# Reading a Nanobody Interface on Bacterial Dihydrofolate Reductase

The target is dihydrofolate reductase from bacteria, and the binder is a nanobody. Every structure and every outcome below is computed, not measured: the effect of each sequence change is inferred from how confidently a structure prediction model forms the interface.

Both chains are numbered sequentially from their first residue.

Target sequence: MIISLIAAVGSNRVIGSNGDLPWHLPDDMKFFARTTRGHHVLMGRKNFESIPSKYRPLPGRPNIVVTRNTTFQASGALIESSIHDGIQKAKEGQETELFIIGGGEIYNQTIHLADKLYITHVDANPEGETHFPEFDPSKWRKTEIMHHPKDDVHNFSFTICVYDKI

Starting nanobody, the first current lead: QVQLVETGGGLVQPGGSLRLSCAASGFIFSEFNMGWARQVPGKGLEWVSYIGQRGSAVYQDSVKGRFTISRDNAKSTVYLQMNSLKPEDTAVYYCATYPGGVVRVPGVASWGQGTQVTVSS

This is the structural model for those sequences.
Amino acid sequence: MIISLIAAVGSNRVIGSNGDLPWHLPDDMKFFARTTRGHHVLMGRKNFESIPSKYRPLPGRPNIVVTRNTTFQASGALIESSIHDGIQKAKEGQETELFIIGGGEIYNQTIHLADKLYITHVDANPEGETHFPEFDPSKWRKTEIMHHPKDDVHNFSFTICVYDKI
Amino acid sequence: QVQLVETGGGLVQPGGSLRLSCAASGFIFSEFNMGWARQVPGKGLEWVSYIGQRGSAVYQDSVKGRFTISRDNAKSTVYLQMNSLKPEDTAVYYCATYPGGVVRVPGVASWGQGTQVTVSS
């Protein structure tokens, strides 16, 4: 099973500010949706709870929620007590590629397990306390998939890259 | 049925101020990001500012320090306080909403009808 991290990351490595995304990038959202469709997605409880109720769980893909809260319930989601158990649940489901979608603590604990990184590099320096972990680019083969300029509906330009572990 | 209604536009002199309001209904307001975009005469639609479900604000560079976006979840309303207005700010201002949170959600944006702001001597 391929373990992939997928994130949108500012120039300063910020991925969130006070529990919000610091940008609005519709074409990056389309890329995320297309790339993760039909695959298990793994996230922390706070990230799952941030999804609007009408889209929670994210449709068209199995949602795995990692939490130590034994009383947490989420209809239509798979609840696991650890990242390890979440990964095993995906393997039991015959998953070919698991997408880890955050948040910051989940990325920190999983990047050493990752076979692939799908990084949207956003040309922004927002204030924020939540960061994507540093990684050594020499240990990864980088492929640029697309560059999207700033336009009428995108407040920042961005570049989507795929990193394959060497 | 999502509804967004903008108010507070009008004619104002350069250096003046306006406060736009957008009343929202038909969705759980606290779960969505809100934003303002503008249609400048003879140009395309451009974003101005938006605010996350938890209040994090982002601004286009040309309005930073002059405009302030805010939201009142109890009233299901988003505001745009526009200070130090310039003729270049003349536009139809639209309120917009889209799915919020720190997870990218494949949702469709919804737009209001717009309110005219004219900055002229």

## The CDR3 tip and the CDR2 strand

Round one makes the replacement G101→S in the binder's CDR3. It comes out level with the current lead in the prediction, so the lead stays as it is. G101 only grazes the target's G19, L21 and S50. S101 adds side-chain hydrogen bonds to S50, including one to its backbone, but the neighboring V102 loses its own backbone hydrogen bond to S50, and V103 lets go of L58. The likely reading is a trade, with new polar contacts offset by losses next door.

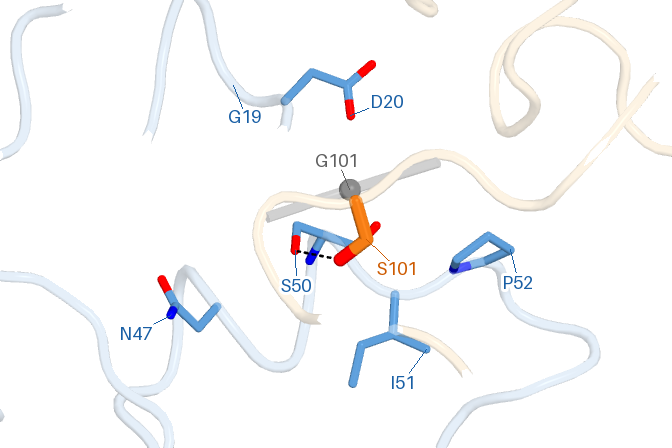
The G101→S replacement near the target's G19, S50 and P52, with the old side chain in gray, the new one in orange and the target's residues in blue. Here and below, any dashes link polar atoms that lie close in one sampled model; a bond that most other predictions lack is treated as absent in the text.

Round two turns to CDR2 with S56→I. The prediction barely moves, and the current lead is kept. S56 lies against the target's D20 and hydrogen-bonds to it through both backbone and side chain. I56 has none of this and merely brushes N18, while the binder's F32 loses P52. A loss of that kind might be expected to cost something. G101 does gain a backbone-to-backbone hydrogen bond with L21, but the contacts don't settle why the result is level.

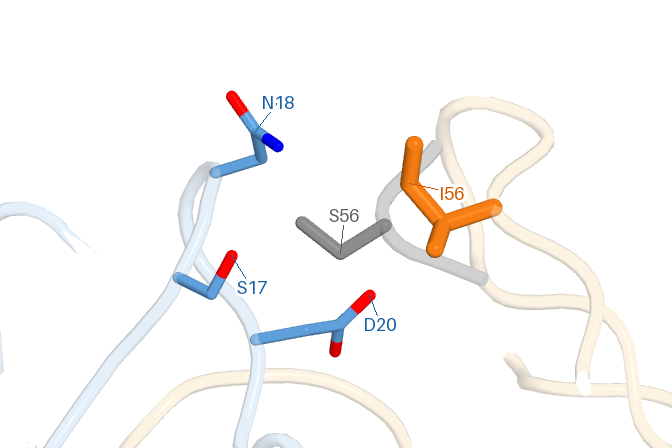
The S56→I replacement beside the target's S17, N18 and D20.

Round three combines two replacements, Y50→I in CDR2 and G107→L in CDR3. The pair comes out behind, and the current lead stands. The side chain of Y50 hydrogen-bonds to the backbone of the target's P22 and W23 and rests against W23 and H24. I50 touches P22 and H24 only. L107 leans on Y55, which G107 hardly reached, yet P99 loses that same residue and V102 loses D20 and N47. The smaller I50 giving up W23 may contribute, but the two replacements can't be separated here.

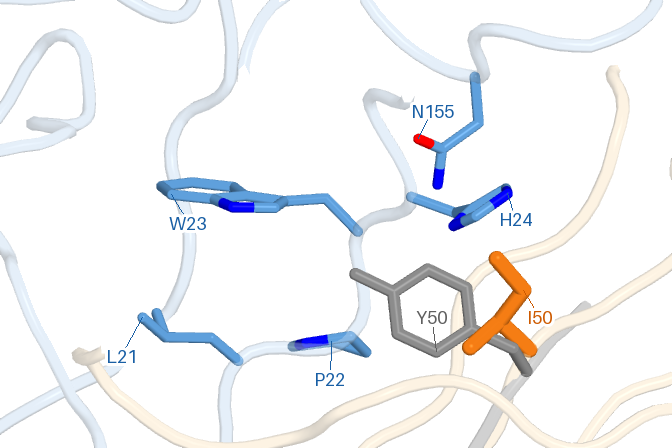
The Y50→I replacement near the target's P22, W23 and H24.

## CDR3 between S50 and D28

Round four returns to position 101 with G101→R. Computed binding goes down by a large margin, and the current lead is unchanged. The model does not place R101 with any confidence, so there are no new contacts to interpret. What can be said is that glycine has no side chain, whereas arginine is long and charged; a plausible inference is that this close to G19, L21 and S50 there is little room for it.

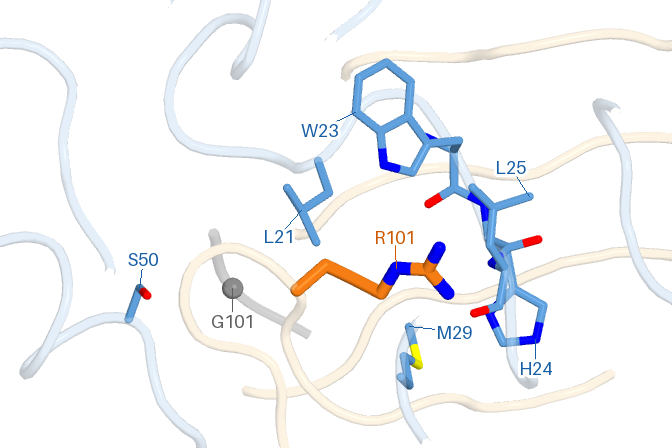
The G101→R replacement laid onto the earlier design's pose, near the target's L21, H24 and S50.

Round five makes R104→T, also in CDR3. The variant falls behind in the prediction and is not carried forward. R104 forms a salt bridge with the target's D28 and lies along A7, M29 and F32. T104 still meets M29 and F32, but the salt bridge and the contact with A7 are gone. Threonine is shorter and carries no charge, so the unanswered negative charge of D28 probably explains much of the drop.

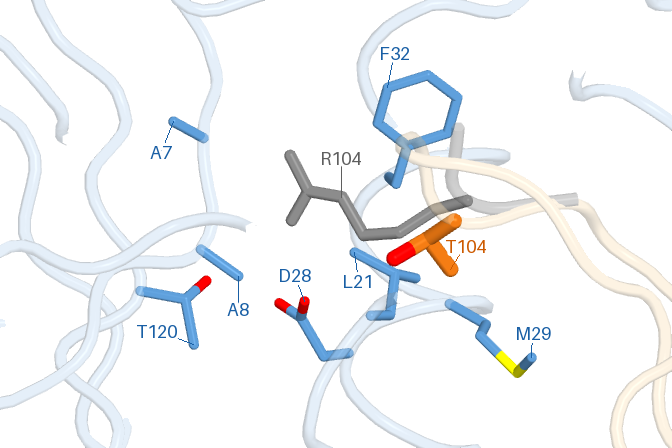
The R104→T replacement near the target's D28, M29 and F32.

## CDR2 over P22 and D20

Round six makes Y50→M in CDR2. This one comes out ahead and becomes the current lead. M50 gives up the tyrosine's side-chain hydrogen bonds to the backbone of P22 and W23, but it lies against P22, W23 and H24 together. Nearby, N33 gains a side-chain hydrogen bond to the backbone of L21, although V102 loses its contacts with N47 and S50. The inference is that a long, flexible, nonpolar side chain suits the surface offered by P22 and W23.

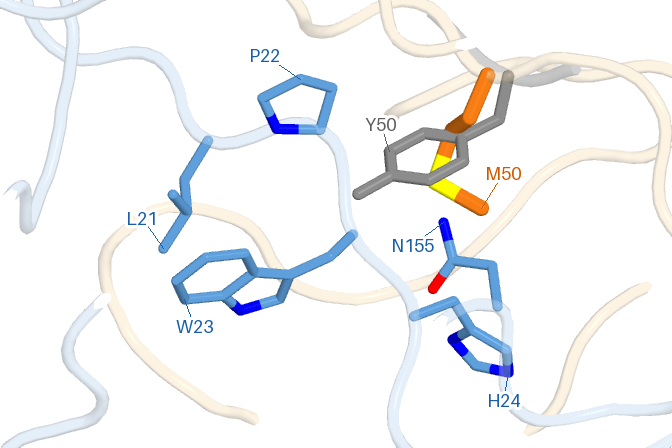
The Y50→M replacement near the target's P22, W23 and H24.

Round seven pairs M50→Y, which restores the original tyrosine, with V58→K, also in CDR2. Computed binding goes down, and the current lead keeps M50 and V58. Y50 does not recover its earlier contacts and only skims N155. V58 sits against P22 and F156, while K58 just touches P22. R54 also loses its contacts with D20. Lysine's charge is probably a poor match for nonpolar P22 and F156, but with M50 lost as well, V58→K can't be judged alone.

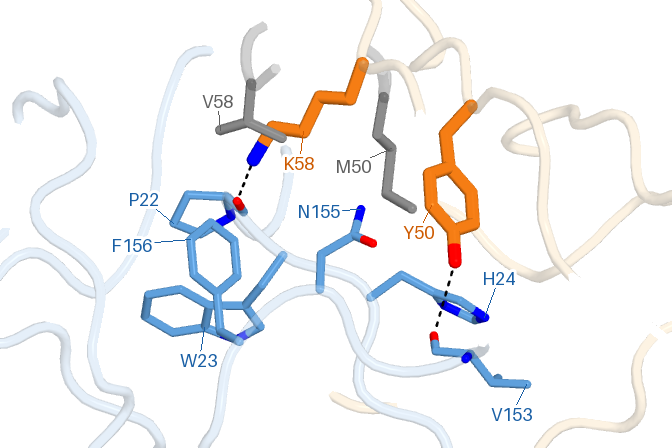
The M50→Y and V58→K replacements near the target's P22, W23, N155 and F156.

Round eight makes Q53→R in CDR2. The prediction improves, and R53 enters the current lead. Q53 has a backbone hydrogen bond to D20 and a side-chain one to the backbone of S50. R53 keeps the first, and its side chain adds a salt bridge with D20, a hydrogen bond to the backbone of G19 and contact with S50. G101 now forms backbone hydrogen bonds with D20 and L21, though M50 loses P22. Opposite charges meeting at D20 are the likeliest source of the gain.

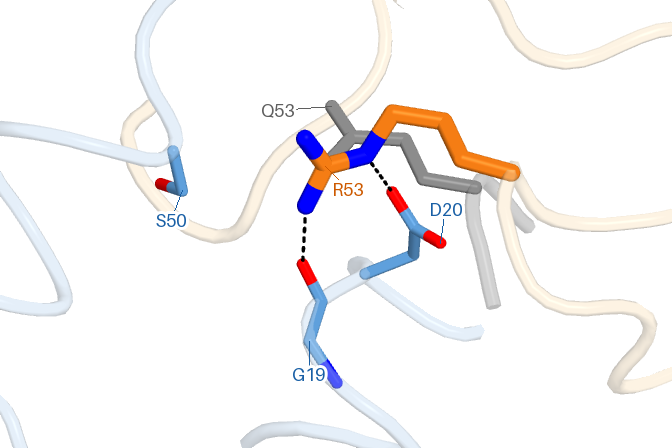
The Q53→R replacement near the target's G19, D20 and S50.

## CDR3 and CDR1 around D20 and H24

Round nine tries G101→S again, now on a lead that contains R53. The result is far behind, and G101 is retained. As before, S101 hydrogen-bonds to S50 through its side chain. This time, though, G101 had backbone hydrogen bonds to D20 and L21 to lose, and both disappear. R53 also loses its packing against D20, and the binder's E46 ends up near the target's D152, which has the same charge. The cost of serine here seems to depend on what its backbone must give up.

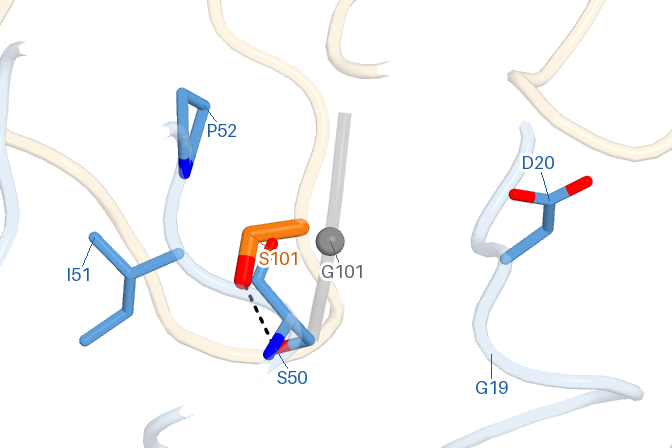
The G101→S replacement near the target's D20, S50 and P52.

Round ten brings together N33→K in CDR1 and G100→E in CDR3. The pair comes out ahead, and both replacements join the current lead. N33 and G100 make only light contact with the target. K33 lies against D20 and hydrogen-bonds through its side chain to the backbone of L21 and W23. E100 hydrogen-bonds to H24 and to the backbone of L25, and rests on H24 and M29. G101 loses its backbone hydrogen bonds to D20 and L21. Lysine's positive charge beside D20 probably helps, but the gain belongs to the pair.

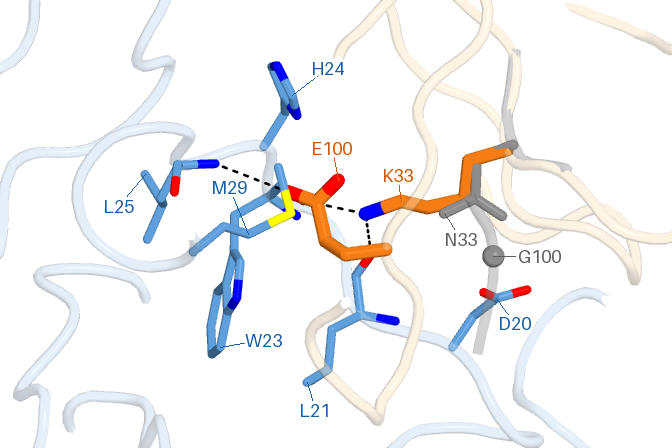
The N33→K and G100→E replacements near the target's D20, W23, H24 and L25, with the old binder laid onto the new pose.

Round eleven joins two CDR3 replacements, V102→Q and R104→F. Computed binding drops sharply, and the current lead is unchanged. V102 had been touching G19, D20 and L21, while R104 held its salt bridge with D28 and lay along M29 and F32. Neither new side chain is placed reliably, so only the losses can be read. Phenylalanine may suit M29 and F32, but it has no charge to offer D28; that is a likely part of the cost, with the share due to Q102 unknown.

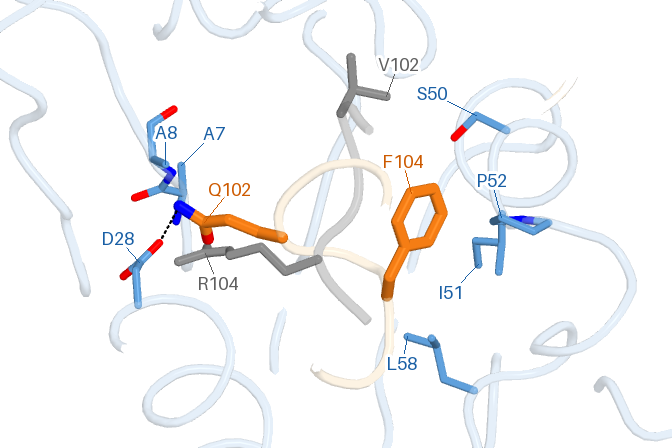
The V102→Q and R104→F replacements near the target's D28, S50 and I51.

## The edges of CDR2 and CDR3

Round twelve combines V58→Q in CDR2 with P106→L in CDR3. The variant lands far behind and is set aside. Q58 still rests on P22, as V58 did. L106 leaves P59 and settles on K30 and A33 instead. Around it, P99 loses M29, V105 loses L58, and E100 loses its hydrogen bond to the backbone of L25. The larger changes are on the CDR3 side, so leucine may be shifting that loop, though the pair leaves this unproven.

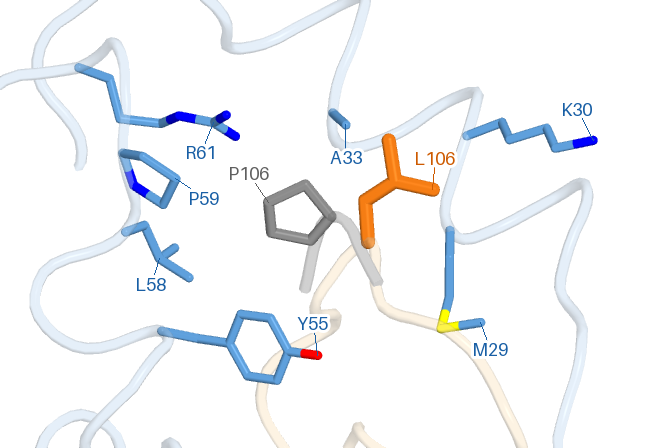
The P106→L replacement near the target's K30, A33 and P59.

Round thirteen makes G101→I in CDR3. It comes out behind, and glycine stays at this position. G101 barely meets D20 and L21; I101 presses on D20 and P52, so it makes more contact, not less. Meanwhile R53 loses its side-chain hydrogen bond to the backbone of S50. A bulky nonpolar side chain against the charged D20 is a poor chemical match, which may outweigh the added contact.

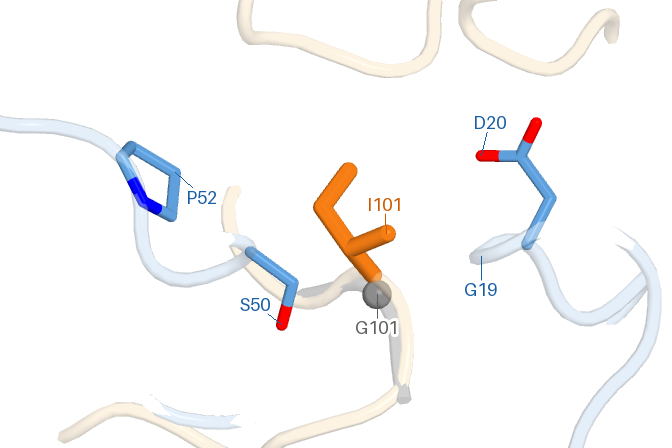
The G101→I replacement near the target's D20, S50 and P52.

Round fourteen pairs R53→Y in CDR2 with V105→I in CDR3. The prediction falls a long way, and the current lead holds. Y53 keeps the backbone hydrogen bond to D20 and a side-chain one to the backbone of G19, but the salt bridge with D20 and the contacts with S50 are gone. I105 touches Y55 and L58 just as V105 did. The lost charge at position 53 is the clearer suspect, although I105 has not been tested apart from it.

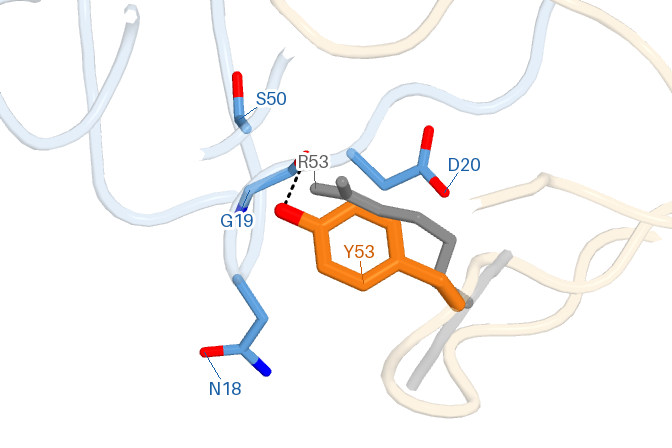
The R53→Y replacement near the target's G19, D20 and S50.

Round fifteen makes F32→Y in CDR1. Nothing much changes in the prediction, and the current lead keeps F32. The phenylalanine lies against P52 and Y55; the tyrosine stays on P52 but loses Y55. Both side chains are aromatic and similar in size, which probably explains the level result. The added hydroxyl finds no hydrogen bond on the target.

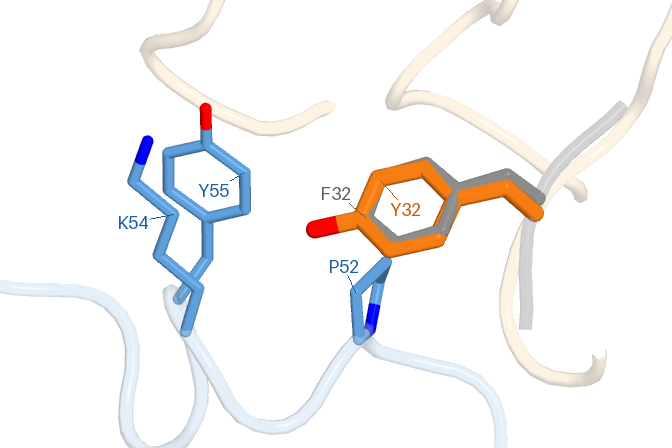
The F32→Y replacement near the target's P52 and Y55.

## CDR3 beside S50, and the charged pair facing D20

Round sixteen changes two neighbors in CDR3, G101→S and V102→S. Together they come out ahead and form the new current lead. S101 hydrogen-bonds to S50 through its side chain, as in earlier rounds, and now also has a backbone-to-backbone hydrogen bond with L21. V102 had been resting on G19, D20 and L21; S102 instead hydrogen-bonds to S50 and, backbone to backbone, to G19. Two small polar side chains seem to suit polar S50, but their separate shares are unknown.

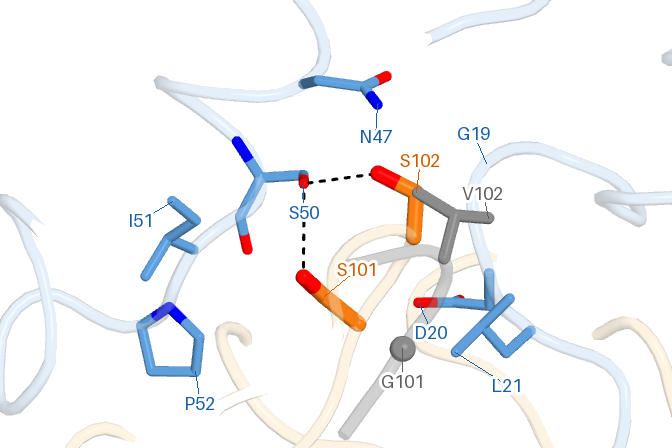
The G101→S and V102→S replacements near the target's G19, L21 and S50.

Round seventeen pairs K33→M in CDR1 with R53→H in CDR2. Computed binding falls steeply, and the current lead is kept. M33 has only faint contact with L21, W23 and H24, without lysine's hydrogen bonds or its place against D20. H53 still hydrogen-bonds to D20, but the salt bridge and the contacts with G19 and S50 are lost. S101 also loses its backbone hydrogen bond with L21. Weakening two positive charges near D20 at once is the likely cause, with no way to divide the blame.

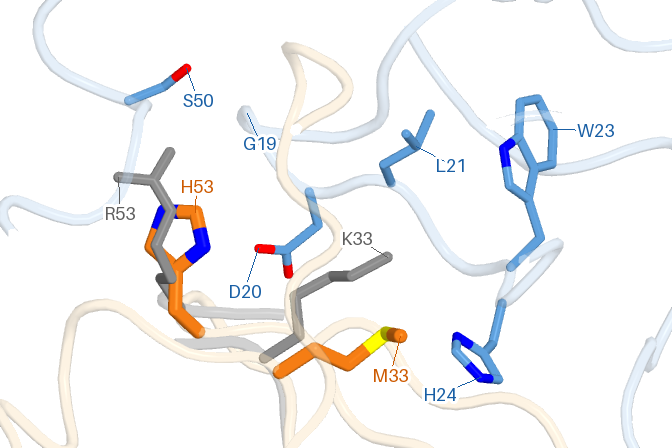
The K33→M and R53→H replacements near the target's D20, L21, W23 and S50.

## The best design

The overall best is the lead set in round sixteen, predicted to be far better than the start. It carries N33→K, Y50→M, Q53→R, G100→E, G101→S and V102→S.

Best design: QVQLVETGGGLVQPGGSLRLSCAASGFIFSEFKMGWARQVPGKGLEWVSMIGRRGSAVYQDSVKGRFTISRDNAKSTVYLQMNSLKPEDTAVYYCATYPESSVRVPGVASWGQGTQVTVSS

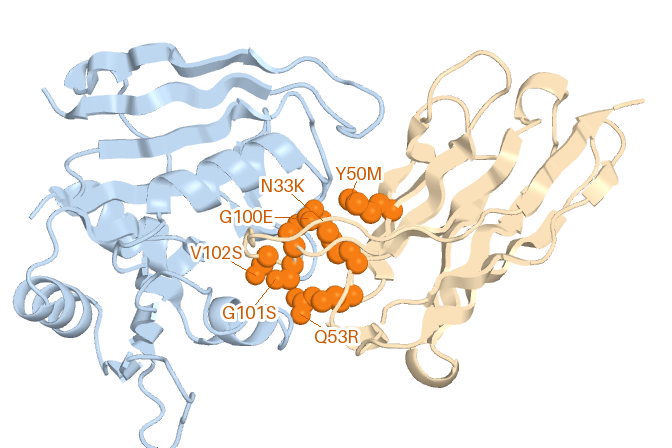
The whole complex, with the target in pale blue, the binder in pale orange and the side chains that differ from the start as orange spheres.

## What this target wants from a binder

The predictions favor positive charge facing the target's D20 and D28. At position 53, arginine beats glutamine on its own, and the rounds that replace it with tyrosine or histidine, each alongside another change, fall far behind. Lysine at 33 fits the same pattern, though it was only ever gained or lost with a partner. Arginine at 104 should stay: threonine alone costs computed binding, and phenylalanine, in a pair, does too.

Over P22 and W23, the predictions favor a long, flexible, nonpolar side chain at position 50. Methionine beats tyrosine directly; isoleucine fared poorly, but in a pair. Near H24, glutamate at 100 offers a hydrogen bond, with its benefit known only together with K33.

Beside S50, position 101 needs something small. Arginine and isoleucine both lose ground, while serine depends on its surroundings: level at first, far behind once R53 was present, and ahead when joined by S102 in a later lead. Positions 101 and 102 are best designed together.

Some positions look tolerant. F32 accepts tyrosine, and S56 accepted isoleucine in the starting design. V58, V105, P106 and G107 were changed only in pairs that came out behind, so keeping them is the cautious choice, not a proven need. E31, which hydrogen-bonds to S53, was never varied.

What to avoid, on these predictions, is bulk at 101, loss of positive charge at 53 or 104, and judging a replacement by its new contacts alone, without checking what its neighbors give up.